Scientist: How does a nanobody grip a surface where hydrophobic side chains lie among charged ones? Burying the first kind risks stripping water from the second. The target is a DUF2141 domain-containing protein from Carboxylicivirga, possibly one domain of it.

Target sequence: METVILSAKNRNEYVELTTGVKLVTIEVSRQNCKDVLLEVVDEQGQSKGKPLEKWLPQIKAKNIAGLRFMMNDFSTKPIEIKLTWK

Starting nanobody: DVQLVESGGGVVQPGGSLRLSCVASGYPFSKLAMGWYRQAPGKEREKVAHIYNEEFIAYADSAKGRFTISRDESKNTVYLQMNSLRPEDTAAYYCRAYDIRRNTEYWGQGTLVTVSS

The predicted pose of the binder on its target:
Amino acid sequence: METVILSAKNRNEYVELTTGVKLVTIEVSRQNCKDVLLEVVDEQGQSKGKPLEKWLPQIKAKNIAGLRFMMNDFSTKPIEIKLTWK
Amino acid sequence: DVQLVESGGGVVQPGGSLRLSCVASGYPFSKLAMGWYRQAPGKEREKVAHIYNEEFIAYADSAKGRFTISRDESKNTVYLQMNSLRPEDTAAYYCRAYDIRRNTEYWGQGTLVTVSS
């Protein structure tokens, strides 16, 4: 399990996953998370970005190498994001 | 290096419309988060709109319902369509690009918008 905390002072995070990940379960500390982008990165380095809420409650893909989070420019509300994979 | 060139500013009457354009060069456009900011005389620069892609767009409260940000990947261009313009929208409008991987921002020269009767 990994926890990501985004705030006005920490607006971006990258989480590198272990090899062979096919499922990531996501729990958020607040219901409104349209203000957070989640970019899912595969093992070939290709990526796809959507609002975090559109990925909830889980990401299913053939290979997931990393997760990149970014708050939009207007967001100041903190969010805690709990990740479990495999 | 990223270069940003704005255009489309001008003088318009209240209730009118303008479309601002910002052409980006020197870096893959798809890797840039784009935005519009503005600064009125005697005021601090403020955020107007932000776009990463079509699914990740945000607006200042003052812009919601009147302004639309968009981007055209084939032209490396971000737009701000401004409708129902008011005198308080008078400002210099600046294009901003943000490269997450370098944690670096870039600014255009600005384009002036004047809303007056």
């Amino acid at each position: 399990m990994e926890t990501v905390i985004l705030s006005a002072k920490n607006r971006n995070e990258y989480v590198e996953l272990t090899t062979g990940v096919k499922l990531v379960t996501i729990e958020v500390s607040r219901q409104n998370c349209k203000d957070v982008l989640l970019e899912v990165v595969d093992e070939q380095g290709q990526s796809k970005g959507k609002p975090l809420e559109k990925w909830l409650p889980q990401i299913k893909a053939k290979n997931i190498a990393g997760l990149r989070f970014m708050m939009n420019d207007f967001s100041t509300k903190p969010i805690e994001i709990k990740l479990t994979w495999k | 290096d990223v270069q940003l060139v704005e255009s489309g500013g001008g003088v318009v009457q209240p209730g009118g419309s303008l479309r601002l354009s910002c052409v980006a060069s020197g870096y893959p456009f798809s890797k840039l988060a784009m935005g519009w900011y503005r600064q009125a005389p005697g005021k601090e620069r403020e955020k107007v709109a932000h776009i990463y892609n079509e699914e990740f767009i945000a607006y200042a409260d003052s812009a919601k319902g009147r302004f639309t940000i968009s981007r055209d990947e084939s032209k490396n261009t971000v737009y701000l369509q401004m409708n129902s313009l008011r005198p308080e929208d008078t400002a210099a409008y600046y294009c901003r690009a943000y490269d997450i991987r370098r944690n670096t921002e870039y600014w255009g020269q600005g384009t002036l918008v004047t809303v007056s009767s």

Colleague: The site mixes strands and loops, with Leu37, Met70 and Phe74 alongside Glu39, Arg68 and Asp73. All structures and binding outcomes here are computed predictions, not measurements. Numbering is sequential along each chain, not by an antibody scheme. Substitutions are in the binder, and the residues they touch are the target's. Each step is compared with the parent, the best design so far.

Scientist: Take leucine in place of Arg96 and valine in place of Ile100, both in CDR3. The arginine forms a salt bridge with Asp73, and the isoleucine lies against Arg68 and Met70.

Colleague: Predicted binding is reduced, and no reliable pose emerges. Leucine cannot pair with a carboxylate and valine has less reach, so either could be responsible.

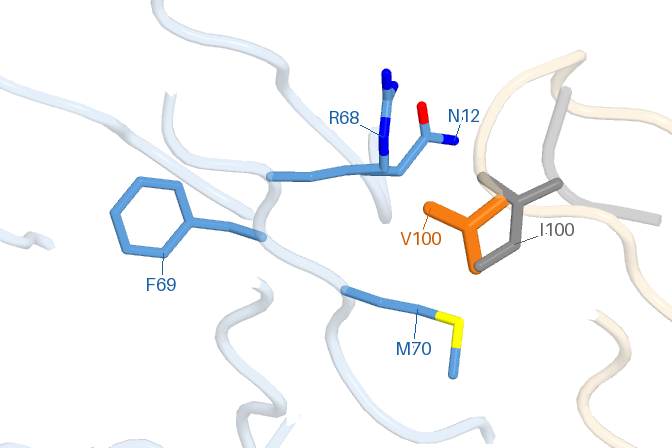
Valine replacing Ile100 near target Arg68 and Met70, with the old side chain gray, the new one orange and target residues blue. Each close-up shows one of several predicted models, with close polar atoms joined by dashes; the text follows the consensus of the predictions, so the two can differ.

Scientist: In CDR2, what about asparagine in place of His50, arginine in place of Tyr52 and glutamate in place of Tyr59? His50 touches Asp73, Tyr52 contacts Leu37 and hydrogen-bonds to Glu39, and Tyr59 grazes Phe74.

Colleague: The variant is inferior by the score, and its placement is uncertain. Trading three rings for polar groups may sacrifice too much packing.

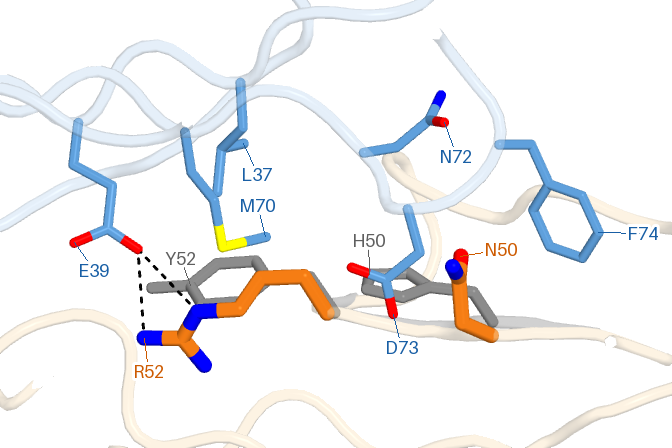
Arginine replacing Tyr52 and asparagine replacing His50, with target Leu37, Glu39 and Asp73.

Scientist: And valine in place of Ala33 in CDR1, with lysine in place of Asn103 in CDR3? Neither original makes steady contact.

Colleague: Predicted binding is greatly improved, and this becomes the parent. Val33 reaches Met70, while Lys103 lies against Asn12 and hydrogen-bonds to its backbone. Both larger side chains seem to bridge gaps, outweighing the lost salt bridge between binder Arg101 and target Glu39.

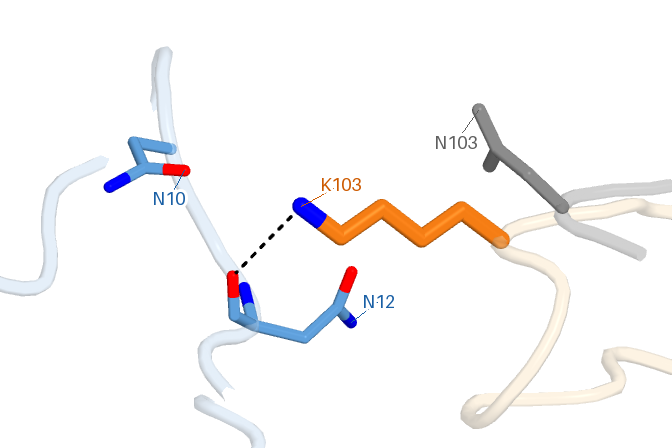
Lysine replacing Asn103, near target Asn10 and Asn12.

Scientist: Consider phenylalanine in place of Tyr52, tryptophan in place of Phe56 and phenylalanine in place of Ala58. Tyr52 touches Leu37, Gly49 and Glu39. Phe56 spans Asp35 to Leu37, Pro51, Met70 and Asn72, and Ala58 meets Phe74.

Colleague: Together they are predicted to stabilize the complex, so all carry forward. Phe52 keeps its neighbors but loses the Glu39 hydrogen bond. Trp56 adds Met71 and a hydrogen bond to the Lys34 backbone, and Phe58 adds Asp35 and Asn72. Broader aromatic coverage probably helps, though the credit cannot be divided.

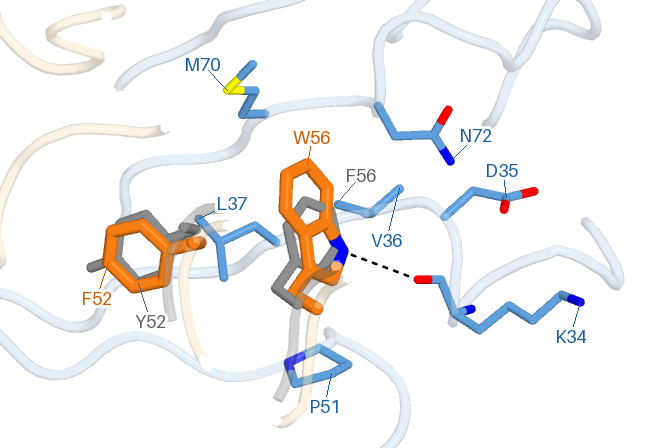
Tryptophan replacing Phe56 and phenylalanine replacing Tyr52, with target Lys34, Leu37 and Pro51.

Scientist: What of tryptophan in place of Phe52, which covers Leu37, Glu39 and Gly49, plus valine in place of Ile100, against Arg68 and Met70?

Colleague: That is predicted to be very harmful, leaving no dependable pose. The indole may be too bulky here, but Val100 is also suspect.

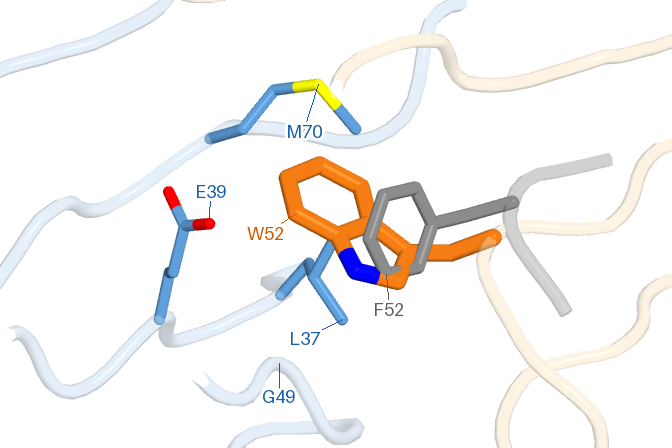
Tryptophan replacing Phe52, near target Leu37, Glu39 and Gly49.

Scientist: Suppose we put phenylalanine in place of Trp56, lysine in place of Arg101 and aspartate in place of Lys103. Trp56 has its broad patch, Arg101 rests against the like-charged Arg68, and Lys103 touches Asn12.

Colleague: Predicted binding is sharply reduced, and the arrangement is unresolved. Phenylalanine lacks the indole's hydrogen-bond donor, and aspartate may fall short of Asn12.

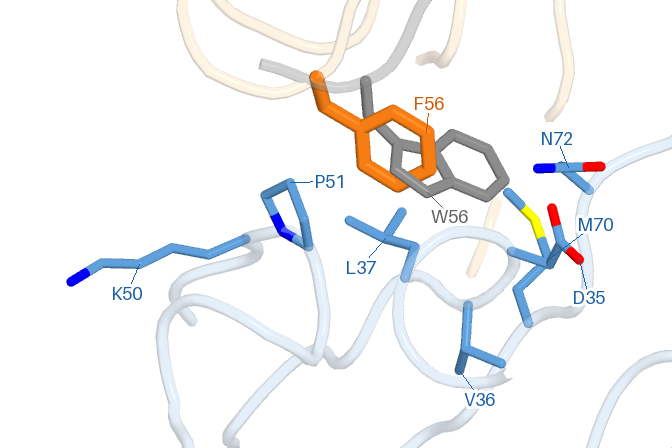
Phenylalanine replacing Trp56, with target Asp35, Leu37 and Pro51.

Scientist: How about tyrosine in place of Phe52, on Leu37, Glu39 and Gly49, with glycine in place of Glu55, which touches Pro51 and pairs with Lys54?

Colleague: The result is far inferior by the score, with no trustworthy pose. Earlier parents accommodate Tyr52, so suspicion leans toward glycine, which removes a charge and may loosen CDR2.

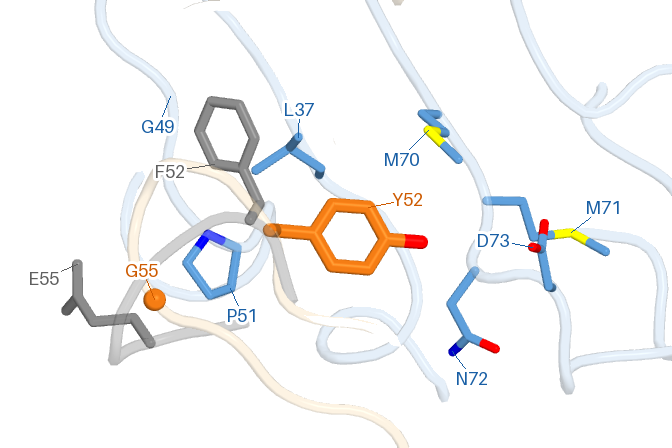
Tyrosine replacing Phe52 and glycine replacing Glu55, overlaid on the parent's pose near target Leu37, Gly49 and Pro51.

Scientist: What happens with alanine in place of Asp99 and aspartate in place of Arg102? Neither CDR3 residue touches the target consistently.

Colleague: This variant is predicted to bind more tightly and becomes the parent. The new side chains make no steady contact either. However, binder Lys31 gains a hydrogen bond to the Ser47 backbone, and the backbone of binder Ile100 gains one to Asn12. The loop may settle differently, but direct contacts do not explain the gain.

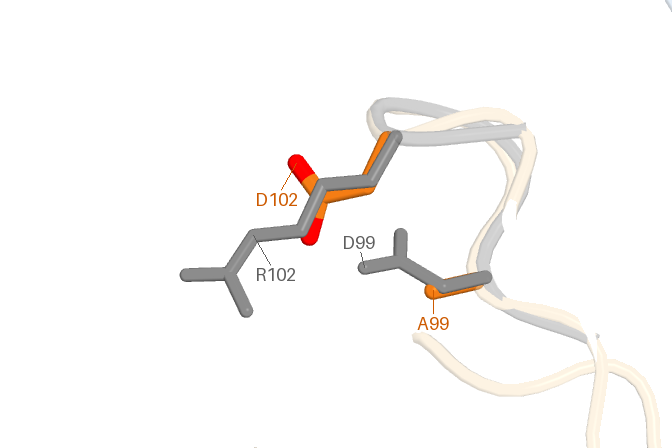
Alanine replacing Asp99 and aspartate replacing Arg102, with no target residue close enough to draw.

Scientist: Take glutamate in place of Arg96, the partner of Asp73, and arginine in place of Tyr98, which hydrogen-bonds to Asn12 and touches Met70.

Colleague: The pair is predicted to destabilize the complex. Arg98 takes over the salt bridge, Glu96 has no steady contact, and binder Lys103 loses its hydrogen bond. Relocating the charge apparently fails to repay the lost bonds to Asn12.

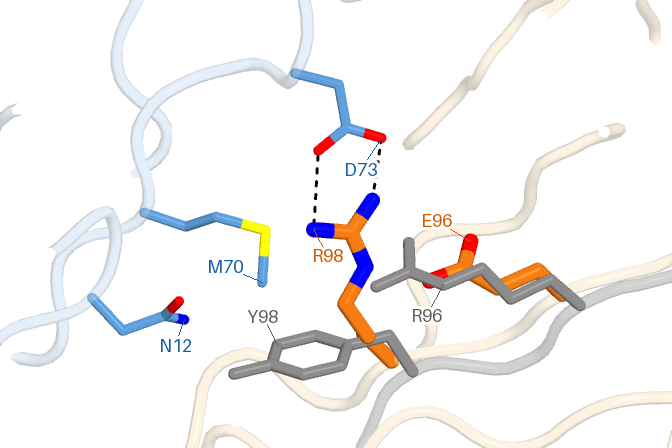
Arginine replacing Tyr98 and glutamate replacing Arg96, with target Asn12, Met70 and Asp73.

Scientist: And valine in place of Phe52, on Leu37 and Gly49, with glutamine in place of Tyr98, on Asn12 and Met70?

Colleague: Much weaker binding is predicted, without a settled pose. Both substitutions remove flat rings, probably leaving hydrophobic surface poorly covered.

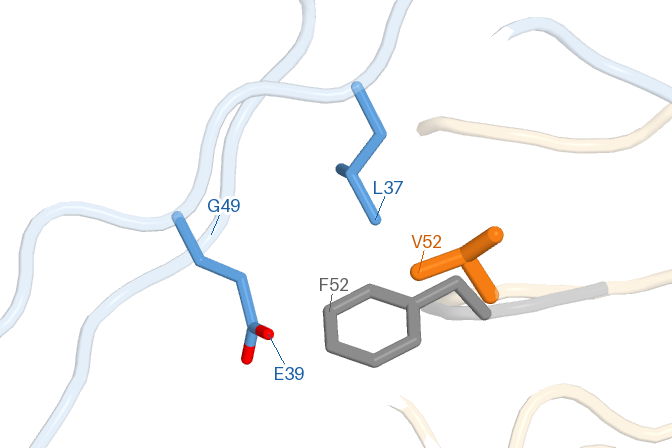
Valine replacing Phe52, overlaid on the parent's pose near target Leu37, Glu39 and Gly49.

Scientist: What about phenylalanine in place of Trp56, which bonds to the Lys34 backbone, and tyrosine in place of Phe58, which touches Asp35, Asn72 and Phe74?

Colleague: Predicted binding is greatly reduced. Tyr58 picks up the Lys34 bond, but neither ring touches Asp35, and Phe56 loses Pro51 and Met71 while gaining Met70. The hydrogen bond alone seems no substitute for that packing.

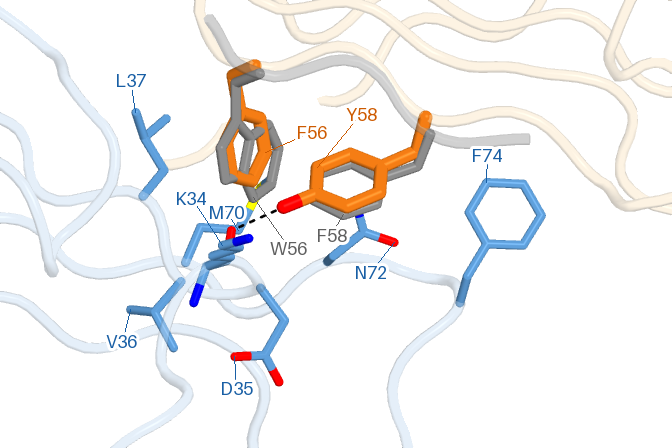
Phenylalanine replacing Trp56 and tyrosine replacing Phe58, with target Lys34, Asp35 and Phe74.

Scientist: Suppose phenylalanine in place of Trp56, on that same patch, accompanies arginine in place of Tyr98, on Asn12 and Met70.

Colleague: This is predicted to destabilize the complex considerably. Arg98 keeps Met70 and pairs with Asp73, but the hydrogen bonds from these positions to Asn12 and Lys34 disappear. Asp73 already has binder Arg96, so another partner may add little.

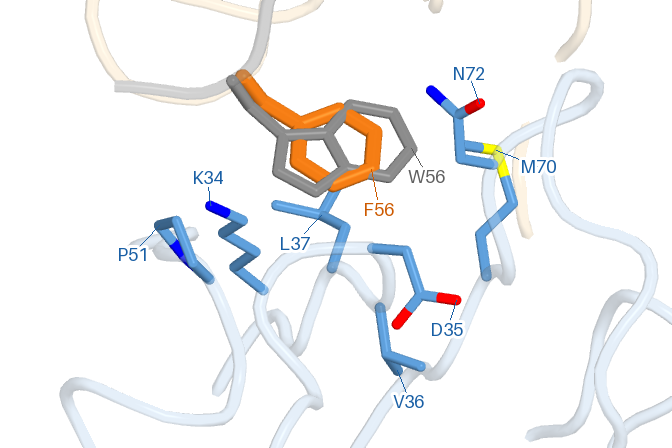
Phenylalanine replacing Trp56, with target Lys34, Pro51 and Asn72.

Scientist: Consider leucine in place of Phe58, on Asp35, Asn72 and Phe74, with lysine in place of Arg101, on Arg68.

Colleague: The variant is predicted to bind far more weakly. Lys101 still touches Arg68, but Leu58 misses Asp35, and binder His50 loses Asp73. The ring may help position its neighbors, although lysine could share the blame.

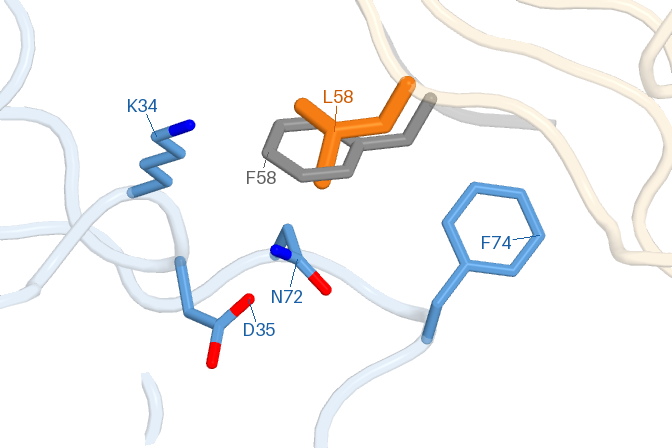
Leucine replacing Phe58, near target Asp35, Asn72 and Phe74.

Scientist: How does aspartate in place of Glu55, against Pro51, fare with phenylalanine in place of Trp56, which reaches Lys34, Pro51 and Met71?

Colleague: It is inferior by the score. Asp55 keeps Pro51 and forms a salt bridge with Lys54, but Phe56 loses those three contacts. An exposed ion pair, competing with water, probably cannot compensate.

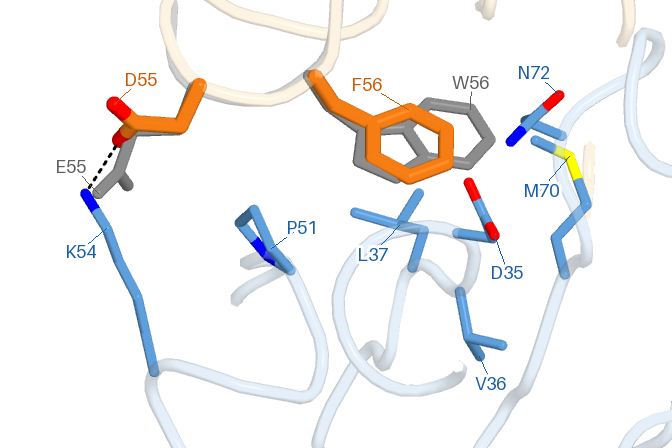
Phenylalanine replacing Trp56 and aspartate replacing Glu55, with target Leu37, Pro51 and Lys54.

Scientist: And tyrosine in place of Phe58, on Asp35, Asn72 and Phe74, with phenylalanine in place of Lys103, which bonds to the Asn12 backbone?

Colleague: The combination is predicted to be very harmful, and no clear pose forms. Phenylalanine's ring cannot donate that hydrogen bond, and the tyrosine hydroxyl may also fit poorly.

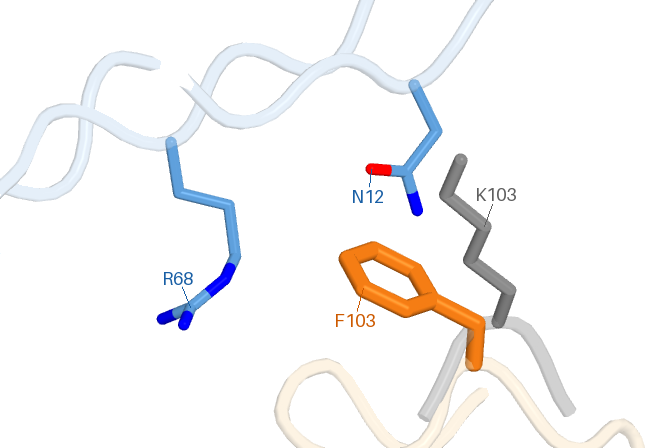
Phenylalanine replacing Lys103, overlaid on the parent's pose near target Asn12 and Arg68.

Scientist: Take tyrosine in place of His50, which touches Asn72 through Phe74 and bonds to the Asp73 backbone, plus phenylalanine in place of Trp56, bonded to Lys34.

Colleague: Predicted binding is reduced. Both backbone hydrogen bonds vanish, and Tyr50 misses Phe74. Ring nitrogens seem useful at these positions.

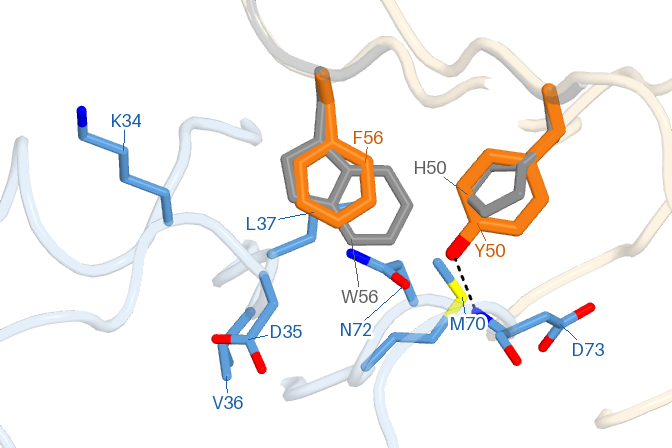
Phenylalanine replacing Trp56 and tyrosine replacing His50, with target Lys34, Asn72 and Asp73.

Scientist: What about serine in place of Phe52, on Leu37 and Gly49, and phenylalanine in place of Tyr59, which only brushes Phe74?

Colleague: Far weaker binding is predicted, with the placement in doubt. Serine is the likelier cause, being too small and polar to cover Leu37.

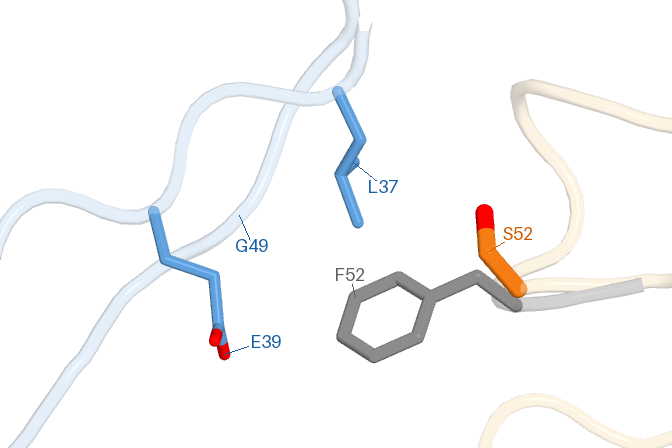
Serine replacing Phe52, overlaid on the parent's pose near target Leu37, Glu39 and Gly49.

Scientist: Which design comes out best, then?

Colleague: The one carrying Val33, Phe52, Trp56, Phe58, Ala99, Asp102 and Lys103. Its modelled interface is confident, and predicted binding is greatly improved over the start.

Final nanobody: DVQLVESGGGVVQPGGSLRLSCVASGYPFSKLVMGWYRQAPGKEREKVAHIFNEEWIFYADSAKGRFTISRDESKNTVYLQMNSLRPEDTAAYYCRAYAIRDKTEYWGQGTLVTVSS

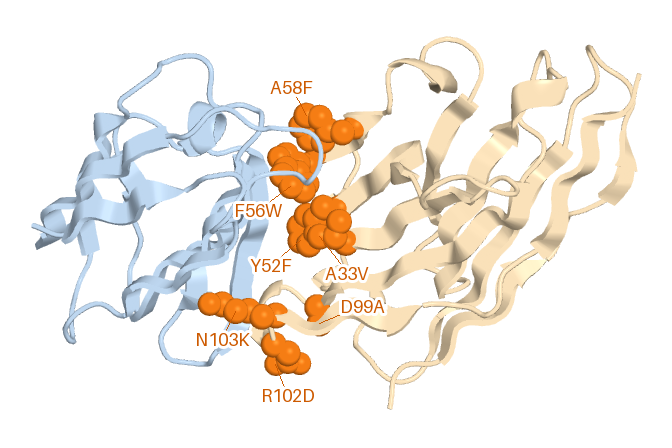
The final complex, with the target pale blue, the binder pale orange and side chains that differ from the start as orange spheres.

Scientist: So what does this target want from a binder?

Colleague: The predictions favor an aromatic CDR2: a six-membered ring at 52 over target Leu37 and Gly49, tryptophan at 56 reaching the Lys34 backbone, and phenylalanine at 58 across Asp35, Asn72 and Phe74. They favor binder His50 and Arg96 at target Asp73, Val33 and Ile100 on Met70, and Tyr98 and Lys103 at Asn12. Ala99 and Asp102 may help indirectly.

Because substitutions come in groups, each preference is an inference. Still, the predictions argue against shrinking these rings, putting glycine at 55, or trading packing and hydrogen bonds for extra salt bridges.